Designing a minibinder against a bacterial transcriptional repressor

A tyrosine projects from one of the target's helices, offering both an aromatic face to pack against and a hydroxyl for hydrogen bonding. Around it lie a proline, a valine, a second tyrosine, several arginines and the side of a beta sheet. The target is a transcriptional repressor from a Deltaproteobacteria bacterium, possibly just one domain of it, and the binder is a helical protein of 67 residues. All structures and binding effects described here, however believable, are computed rather than measured.

Target sequence: MNQLRMSKKSKQSPGLTNKQALVMNLLGKTKGPLSAYAILDQLHDSGFRGPVQVYRALEKLMELGLVHRLESLNAFVACQQRTCDHQSKKTIIFTICEICGSVQELVNNGLEHVVRSLEKDIDFLTNRSVIELKGICSTCKD

Starting binder sequence: SPEWEKRISPKMIRELRKLLRENGASEQDLERILEQSGNEEEALERFREFIGGDEDLEQELLRRLAQ

Predicted starting complex, target first:
Amino acid sequence: MNQLRMSKKSKQSPGLTNKQALVMNLLGKTKGPLSAYAILDQLHDSGFRGPVQVYRALEKLMELGLVHRLESLNAFVACQQRTCDHQSKKTIIFTICEICGSVQELVNNGLEHVVRSLEKDIDFLTNRSVIELKGICSTCKD
Amino acid sequence: SPEWEKRISPKMIRELRKLLRENGASEQDLERILEQSGNEEEALERFREFIGGDEDLEQELLRRLAQ
Repeated sequence: MNQLRMSKKSKQSPGLTNKQALVMNLLGKTKGPLSAYAILDQLHDSGFRGPVQVYRALEKLMELGLVHRLESLNAFVACQQRTCDHQSKKTIIFTICEICGSVQELVNNGLEHVVRSLEKDIDFLTNRSVIELKGICSTCKD
Repeated sequence: SPEWEKRISPKMIRELRKLLRENGASEQDLERILEQSGNEEEALERFREFIGGDEDLEQELLRRLAQ
């Protein structure tokens, strides 16, 4: 019975719960970042009754590397990188357009070298490194 | 803001902060709850709305406050 096999697999697999999948889908189809409250507003008919349910889903999605938190905005975006390439602790750079709200995610090998040199110079272990750049995207410049 | 510190005990502020952080929320969420609350009863009500009526989380806050 496929249902029994799927039940055992979902108990032990990295698959998403229904609520997690709904949040992931919303973020994946949304151009700009969304706060937990904006997510709640768009998903309230799907069994989300308060922000805590949204935060729980986001926490798991961030743990899986599928979603990133933008600290300056307290908002969330779907990961744009192909995560199958990375287990590295690379610094993630976000560009945030102040006009249209678009977010671009990128990494830079030269920056990684600088971060590693700083870690060595001060004997610091970096667990997470993020740079957020707020400005105006090429489209909104003119 | 220091204004809610006049209306809500330090213990309640501390336990709200801890429980919110354990559940993925931010300091901004704590501030939102506290700013909308004129006393501890109202803070509990705003927290109850924040957790969407999750009885386990509500009881956990109450348990920590009783300690």

That projecting tyrosine is the target's Tyr55. Every edit is made in the binder, and each mutant is built on and compared with the best design so far, which at first is the starting sequence.

1. The first mutant is Glu22Leu/Gly24Met/Asp29Glu/Ile51Val. Glu22 grazes the target's Glu59, the Gly24 backbone hydrogen-bonds to its Arg69, and Asp29 hydrogen-bonds to its Tyr37 and Tyr55. Ile51 rests on target Val52, with a backbone bond to Gln53. Predicted affinity is lower, and no reliable bound arrangement emerges. Glycine permits backbone angles that other residues resist, so the loop may be strained, but simultaneous edits hide the cause.

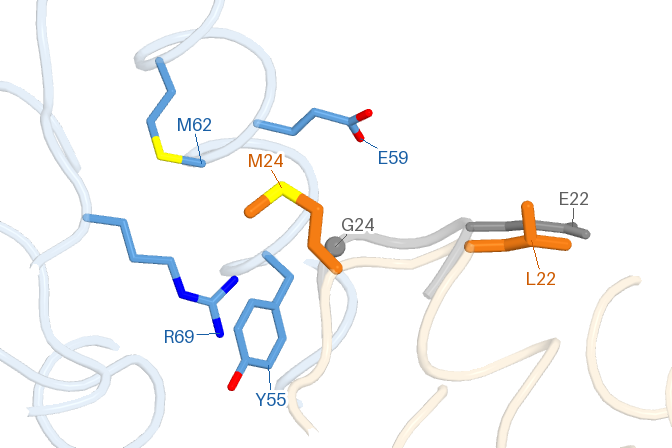
Gly24Met and Glu22Leu near target Tyr55, Glu59, Met62 and Arg69, with old side chains gray, new ones orange and target residues blue. Only one of the repeated predictions is pictured each time, with dashes for its possible hydrogen bonds; the text counts only contacts that most of the models share.

2. In Asn23Leu/Gly24Trp/Glu49His/Phe50Ile, Gly24 changes along with Asn23, which lies against target Val52 and hydrogen-bonds to Arg56. Glu49 only brushes target Arg49, Gly50 and Pro51, while Phe50 covers Pro51, Val52 and Tyr55 and bonds backbone to backbone with Val52. The calculation strongly disfavors this mutant and cannot place it with confidence. Leucine cannot make asparagine's side-chain hydrogen bond, one of several possible costs.

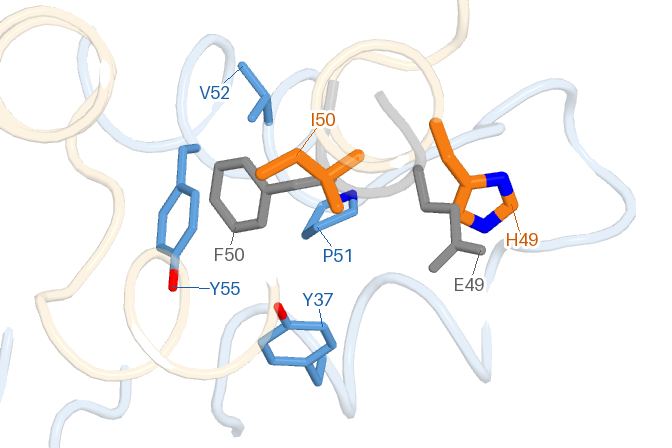
Phe50Ile and Glu49His beside target Tyr37, Pro51, Val52 and Tyr55.

3. Gly24Glu/Ala25Val/Glu49Lys/Asp54Phe again alters Gly24 and Glu49. It also replaces Ala25, which sits against the target's Tyr55, and Asp54, which forms a salt bridge with its Arg56. Predicted binding is greatly reduced, with no dependable model of the complex. Phenylalanine cannot keep the salt bridge, and the larger loop residues may crowd the interface, though neither effect is tested alone.

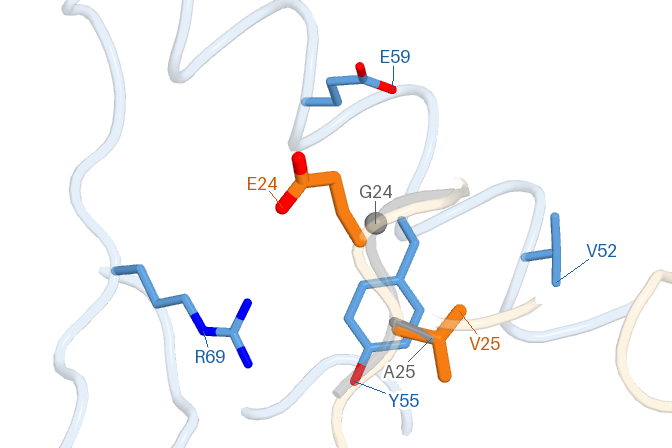
Gly24Glu and Ala25Val with target Val52, Tyr55, Glu59 and Arg69.

4. Next comes Ala25Ile/Gln28Arg/Arg32Lys/Ile51Ala. In the starting design, Ala25 touches target Tyr55, Gln28 hydrogen-bonds to Asn74, Arg32 lies on Tyr37, and Ile51 meets Val52. Predicted affinity is much lower, and the binder's position is uncertain. Adding bulk at one hydrophobic contact while removing it from another could spoil the fit at both.

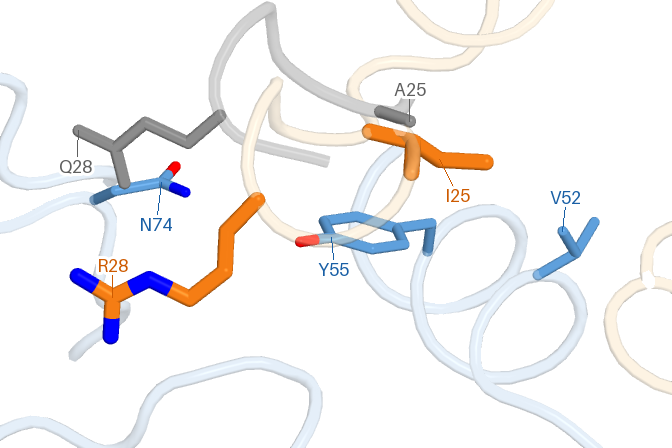
Ala25Ile and Gln28Arg near target Val52, Tyr55 and Asn74.

5. Asp29Glu/Glu49Gln/Phe50Leu/Ile51Arg lengthens the acid that bonds to the target's tyrosines and rewrites the end of the binder's fourth helix, which faces target Pro51 and Val52. This combination is heavily disfavored by the calculation, and no trustworthy complex results. A charged arginine may be a poor substitute for isoleucine against a valine, but the other edits could matter as much.

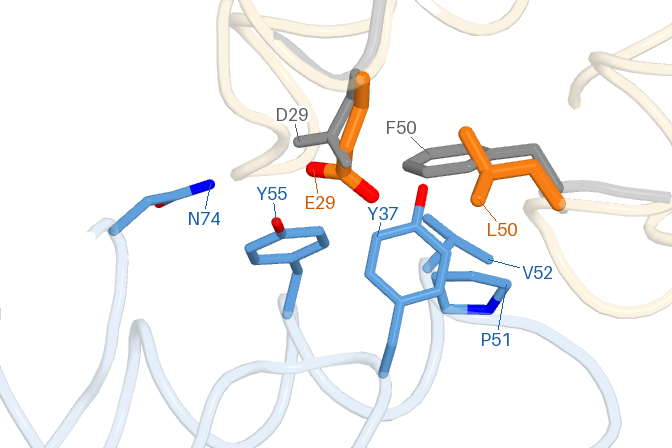
Phe50Leu and Asp29Glu, laid onto the earlier design's pose, with target Tyr37, Pro51, Val52, Tyr55 and Asn74.

6. Gly52Leu adds a side chain to a binder loop residue that only skims target Arg49, Gly50, Val52 and Gln53. Predicted binding is reduced. The binder docks differently, with Leu52 against target Tyr55, Leu58, Met62 and Phe76 and its backbone bonded to Arg69. Leucine probably fits the original arrangement poorly, and its new hydrophobic contacts do not appear to repay the move.

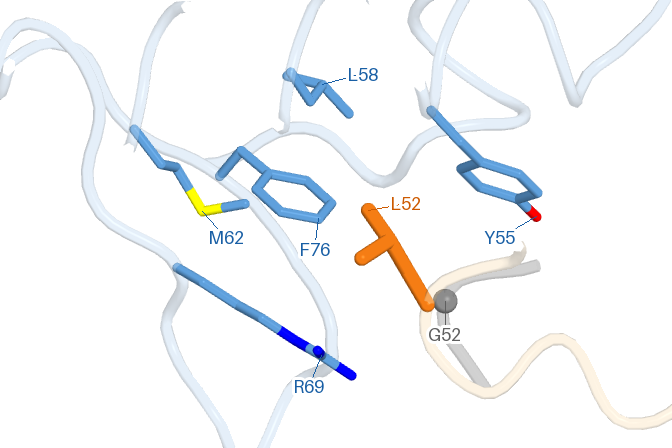
Gly52Leu, with the old binder laid onto the new pose, among target Tyr55, Leu58, Met62, Arg69 and Phe76.

7. Asn23Gln adds a methylene to the binder's second helix, where asparagine touches target Val52 and hydrogen-bonds to Arg56. Predicted affinity is higher, and this mutant becomes the best design so far. Gln23 has the same partners, so the contacts alone do not explain the gain. Its longer reach may let the amide meet the arginine more comfortably.

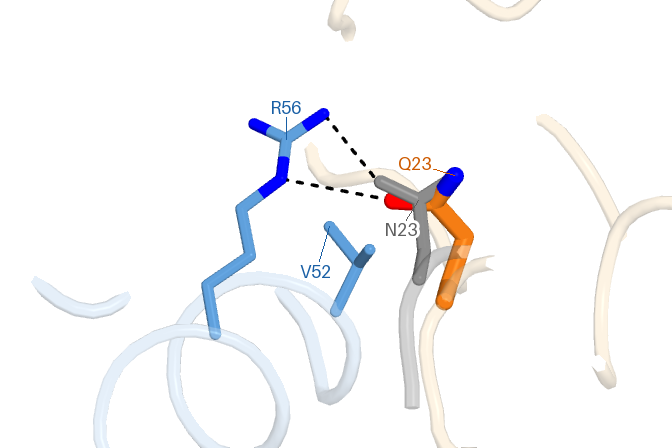
Asn23Gln beside target Val52 and Arg56.

8. Phe50His/Ile51Glu/Gly52Ile/Asp54Gly changes the end of the fourth helix and the following loop. Phe50 now reaches target Tyr37 as well as Pro51, Val52 and Tyr55. Ile51 touches Val52, Gly52 has only glancing contacts, and Asp54 pairs with Arg56. Predicted binding is sharply reduced, without a credible docking. Making hydrophobic contacts polar while removing a salt bridge offers several explanations at once.

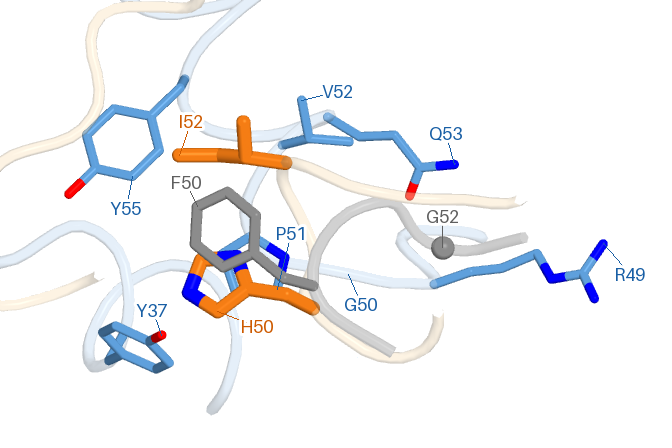
Phe50His and Gly52Ile, laid onto the earlier design's pose, near target Tyr37, Pro51, Val52, Gln53 and Tyr55.

9. Gln23Lys puts an amine in place of the amide that lies by target Val52 and bonds to Arg56. The calculation strongly disfavors it and settles on no reliable complex. Arginine donates hydrogen bonds, which asparagine and glutamine can both accept. Lysine's charged amine cannot, and it probably repels the arginine too.

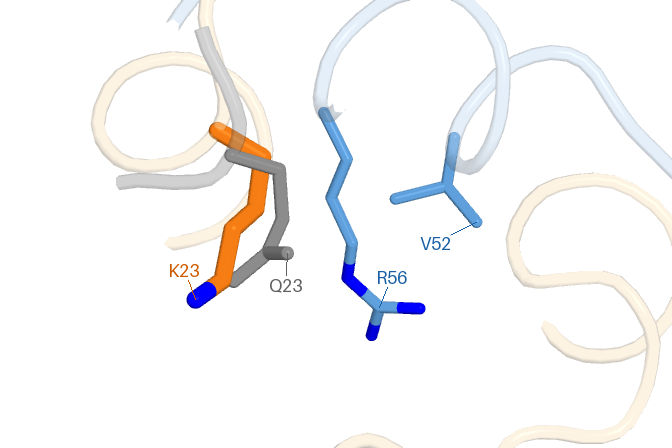
Gln23Lys next to target Val52 and Arg56.

10. Ala25Arg/Asp29Glu/Glu49Tyr/Asp54Glu enlarges Ala25, which touches target Tyr55, and the peripheral Glu49. It also lengthens Asp29, bonded to the target's tyrosines, and Asp54, paired with its Arg56. Predicted affinity is far lower, and the binding mode is unresolved. Both acids keep their charge, so reach or crowding may be responsible, perhaps where arginine replaces the small alanine.

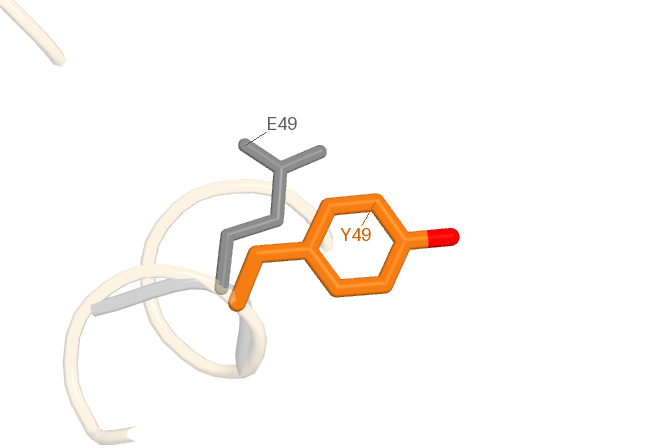
Glu49Tyr, laid onto the earlier design's pose, with no target residue close enough to be drawn.

11. Gln23His/Asp29Met/Ile51Tyr/Asp54Glu alters the binder's partners for target Arg56 (Gln23 and Asp54), Tyr37 and Tyr55 (Asp29), and Val52 (Gln23 and Ile51). Predicted binding is greatly reduced, and no convincing complex forms. Methionine cannot reproduce a carboxylate's bonds to tyrosine hydroxyls, a likely cost that cannot be separated from the other edits.

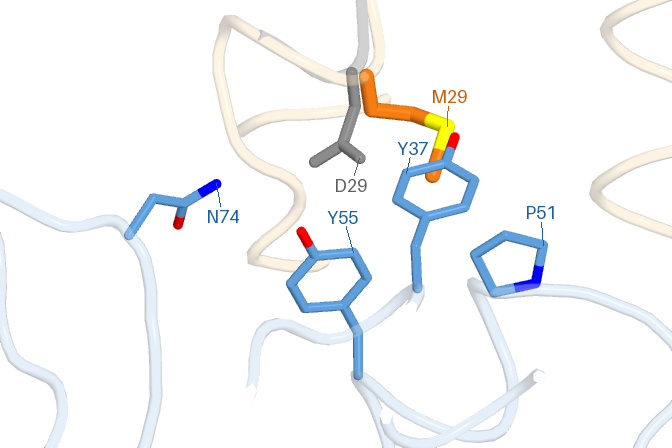
Asp29Met, laid onto the earlier design's pose, with target Tyr37, Pro51, Tyr55 and Asn74.

12. Leu57Trp lies in the binder's fifth helix, where leucine now makes only slight contact with target Val52 and Arg56. This mutant is strongly disfavored by the calculation, which finds no secure placement. Such light contacts do not explain the loss. The bulky indole may obstruct the target or disturb the binder's own helix packing.

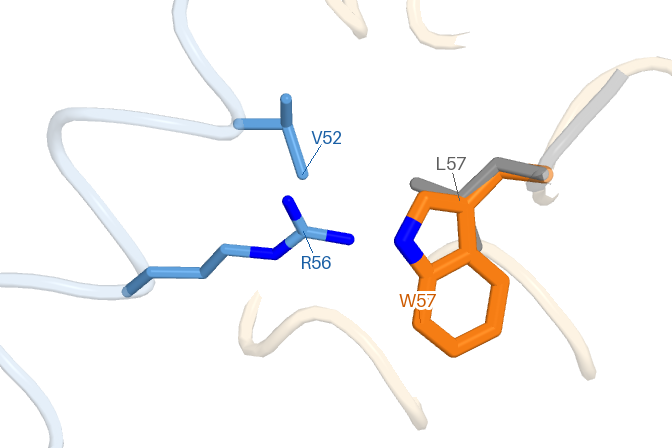
Leu57Trp near target Val52 and Arg56.

13. Ser26Phe/Asp29Glu/Arg32Tyr/Phe50Met replaces Ser26, a loop residue hydrogen-bonded to target Asn74, along with Asp29, Arg32 and Phe50, all of which contact the target's Tyr37. Predicted binding is improved, and the whole set is carried forward. Phe26 spreads across target Tyr55, Arg69, Glu71, Asn74, Ala75 and Phe76. Glu29 keeps the bonds to both tyrosines, while Tyr32 makes no lasting target contact. Met50 retains Pro51, Val52 and the backbone bond but leaves the tyrosines. Elsewhere, binder Gln23 and Gln28 gain packing against target Arg56 and Asn74, respectively. The ring's broad contact is a plausible source of the gain, but this mutant cannot assign credit.

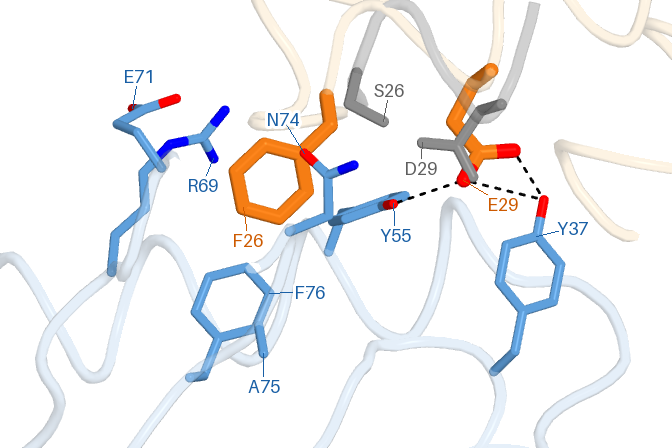
Ser26Phe and Asp29Glu with target Tyr37, Tyr55, Arg69, Glu71, Asn74, Ala75 and Phe76.

14. Met50Phe restores the original ring where methionine touches target Pro51 and Val52 and bonds to the Val52 backbone. Predicted affinity is much lower, with no reliable model of the bound state. Since earlier designs accommodate Phe50, the preference seems to depend on context. With Phe26, Glu29 and Tyr32 present, a flexible chain may fit where a rigid ring no longer does.

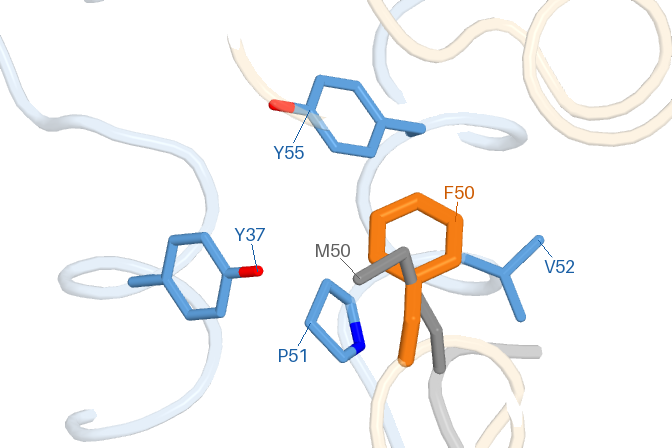
Met50Phe near target Tyr37, Pro51, Val52 and Tyr55.

15. Glu29Asp restores the shorter acid in the third helix, where glutamate both hydrogen-bonds to and lies against target Tyr37 and Tyr55. The calculation favors this edit, giving a new best design so far. Asp29 keeps those interactions, while binder Gln23 loses its packing on target Arg56 and Met50 its packing on Val52. The contacts therefore do not explain the gain, though a shorter side chain may pay less to be held still. Glu29 was probably a passenger in mutant 13.

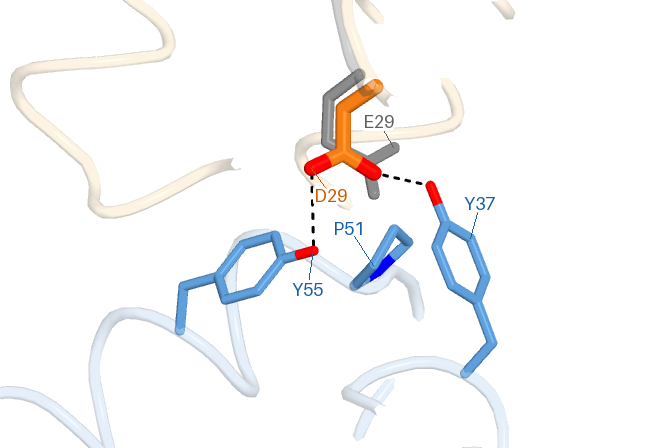
Glu29Asp with target Tyr37, Pro51 and Tyr55.

16. Gln28Arg, earlier part of mutant 4, now appears alone, replacing a glutamine that rests against and hydrogen-bonds to target Asn74. Predicted binding is essentially unchanged, and Gln28 stays. Arg28 hardly reaches Asn74, which suggests that this hydrogen bond contributes little here. A polar contact may be worth little when water can easily replace it.

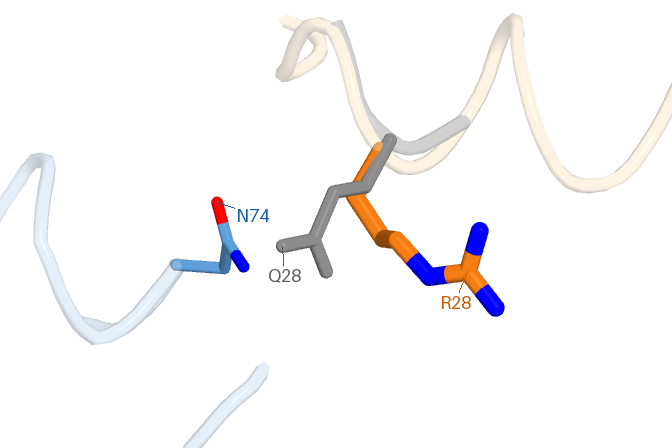
Gln28Arg beside target Asn74.

17. Phe26Glu puts an acid in place of the ring covering target Tyr55, Arg69, Glu71, Asn74 and Phe76. Predicted affinity is far lower. Glu26 makes a salt bridge with Arg69 and a hydrogen bond to Asn74, but the packing is gone. So are the backbone bonds from binder Gly24 and Ala25 to target Arg69, and Gln28's bond to Asn74. The new charge pair apparently cannot replace a ring that both covers the surface and steadies the loop.

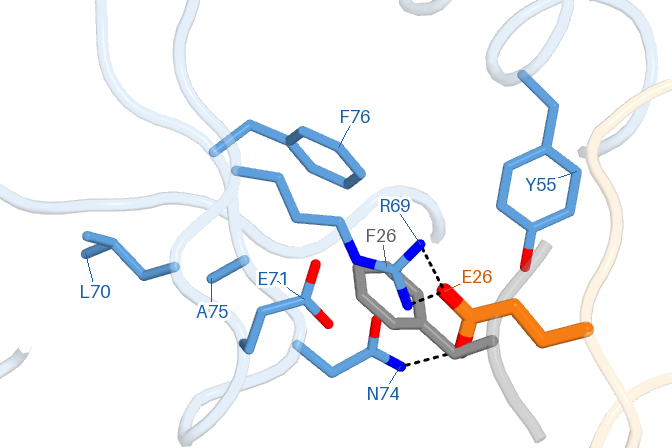
Phe26Glu among target Tyr55, Arg69, Leu70, Glu71, Asn74, Ala75 and Phe76.

18. Met50Ile exchanges one hydrophobic residue for another of similar size, at a position that now touches target Pro51 and bonds to the Val52 backbone. Predicted binding is severely reduced, and the binder cannot be placed reliably. Isoleucine branches next to the main chain and could hinder that bond. Together with mutant 14, this suggests that the position needs a slender, flexible side chain in this setting.

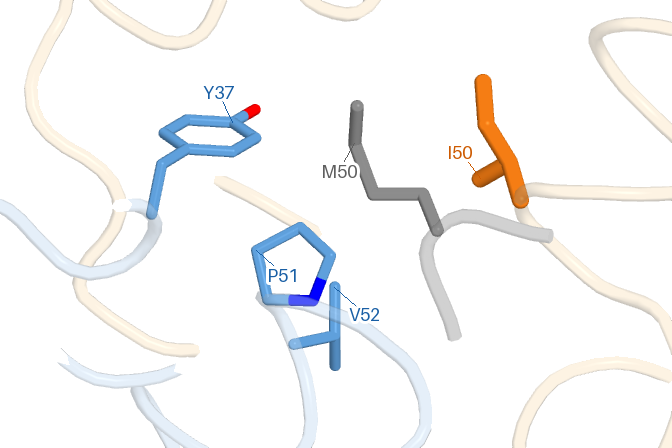
Met50Ile, laid onto the earlier design's pose, with target Tyr37, Pro51 and Val52.

19. Phe26Met swaps the ring lying on target Tyr55, Arg69, Glu71, Asn74 and Phe76 for a flexible hydrophobic chain. It is strongly disfavored by the calculation. Met26 still touches Arg69, Asn74 and Phe76 but misses Tyr55 and Glu71. Binder Gly24 and Ala25 again lose their backbone bonds to Arg69, and Gln28 stops packing against Asn74. Hydrophobicity alone seems insufficient, and the ring's broad, flat shape probably matters.

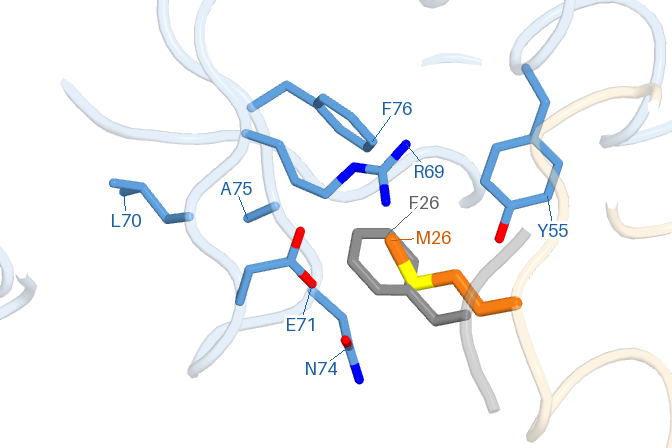
Phe26Met among target Tyr55, Arg69, Leu70, Glu71, Asn74, Ala75 and Phe76.

The best design overall is mutant 15, which differs from the start by Asn23Gln/Ser26Phe/Arg32Tyr/Phe50Met. Its predicted affinity is much higher than the starting design's, and its interface is modelled with confidence.

Final binder sequence: SPEWEKRISPKMIRELRKLLREQGAFEQDLEYILEQSGNEEEALERFREMIGGDEDLEQELLRRLAQ

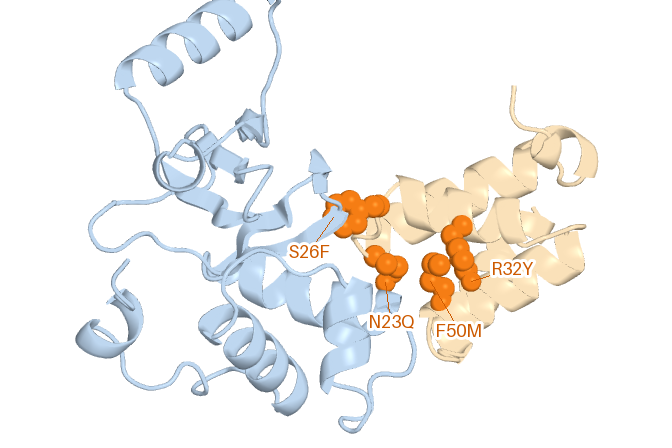
The whole final complex, with the target pale blue, the binder pale orange and the side chains that differ from the start as orange spheres.

Against this target, the predictions favor a binder that surrounds Tyr55 with complementary groups. Phenylalanine at binder position 26 spans that tyrosine and the target's strand residues Arg69, Glu71, Asn74 and Phe76, and neither glutamate nor methionine replaces it. A short acid at binder position 29 bonds to the target's Tyr37 and Tyr55. At binder position 23, the preference is for a neutral amide, glutamine over asparagine, facing target Val52 and Arg56. In this final setting, binder Met50 suits target Pro51 and keeps a backbone bond to Val52, with the hydrophobic Ile51 resting on that valine.

The binder's small Gly24 and Ala25 bond to target Arg69 through their backbones. They and Ile51 are sensible to keep, although they were changed only in combination with other edits. Binder position 28 tolerates arginine, and Tyr32 has no demonstrated role. The predictions advise against lysine facing target Arg56, a ring or beta-branched residue at binder position 50 in the final setting, and added bulk at binder positions 52 and 57, even though those two make little contact with the target.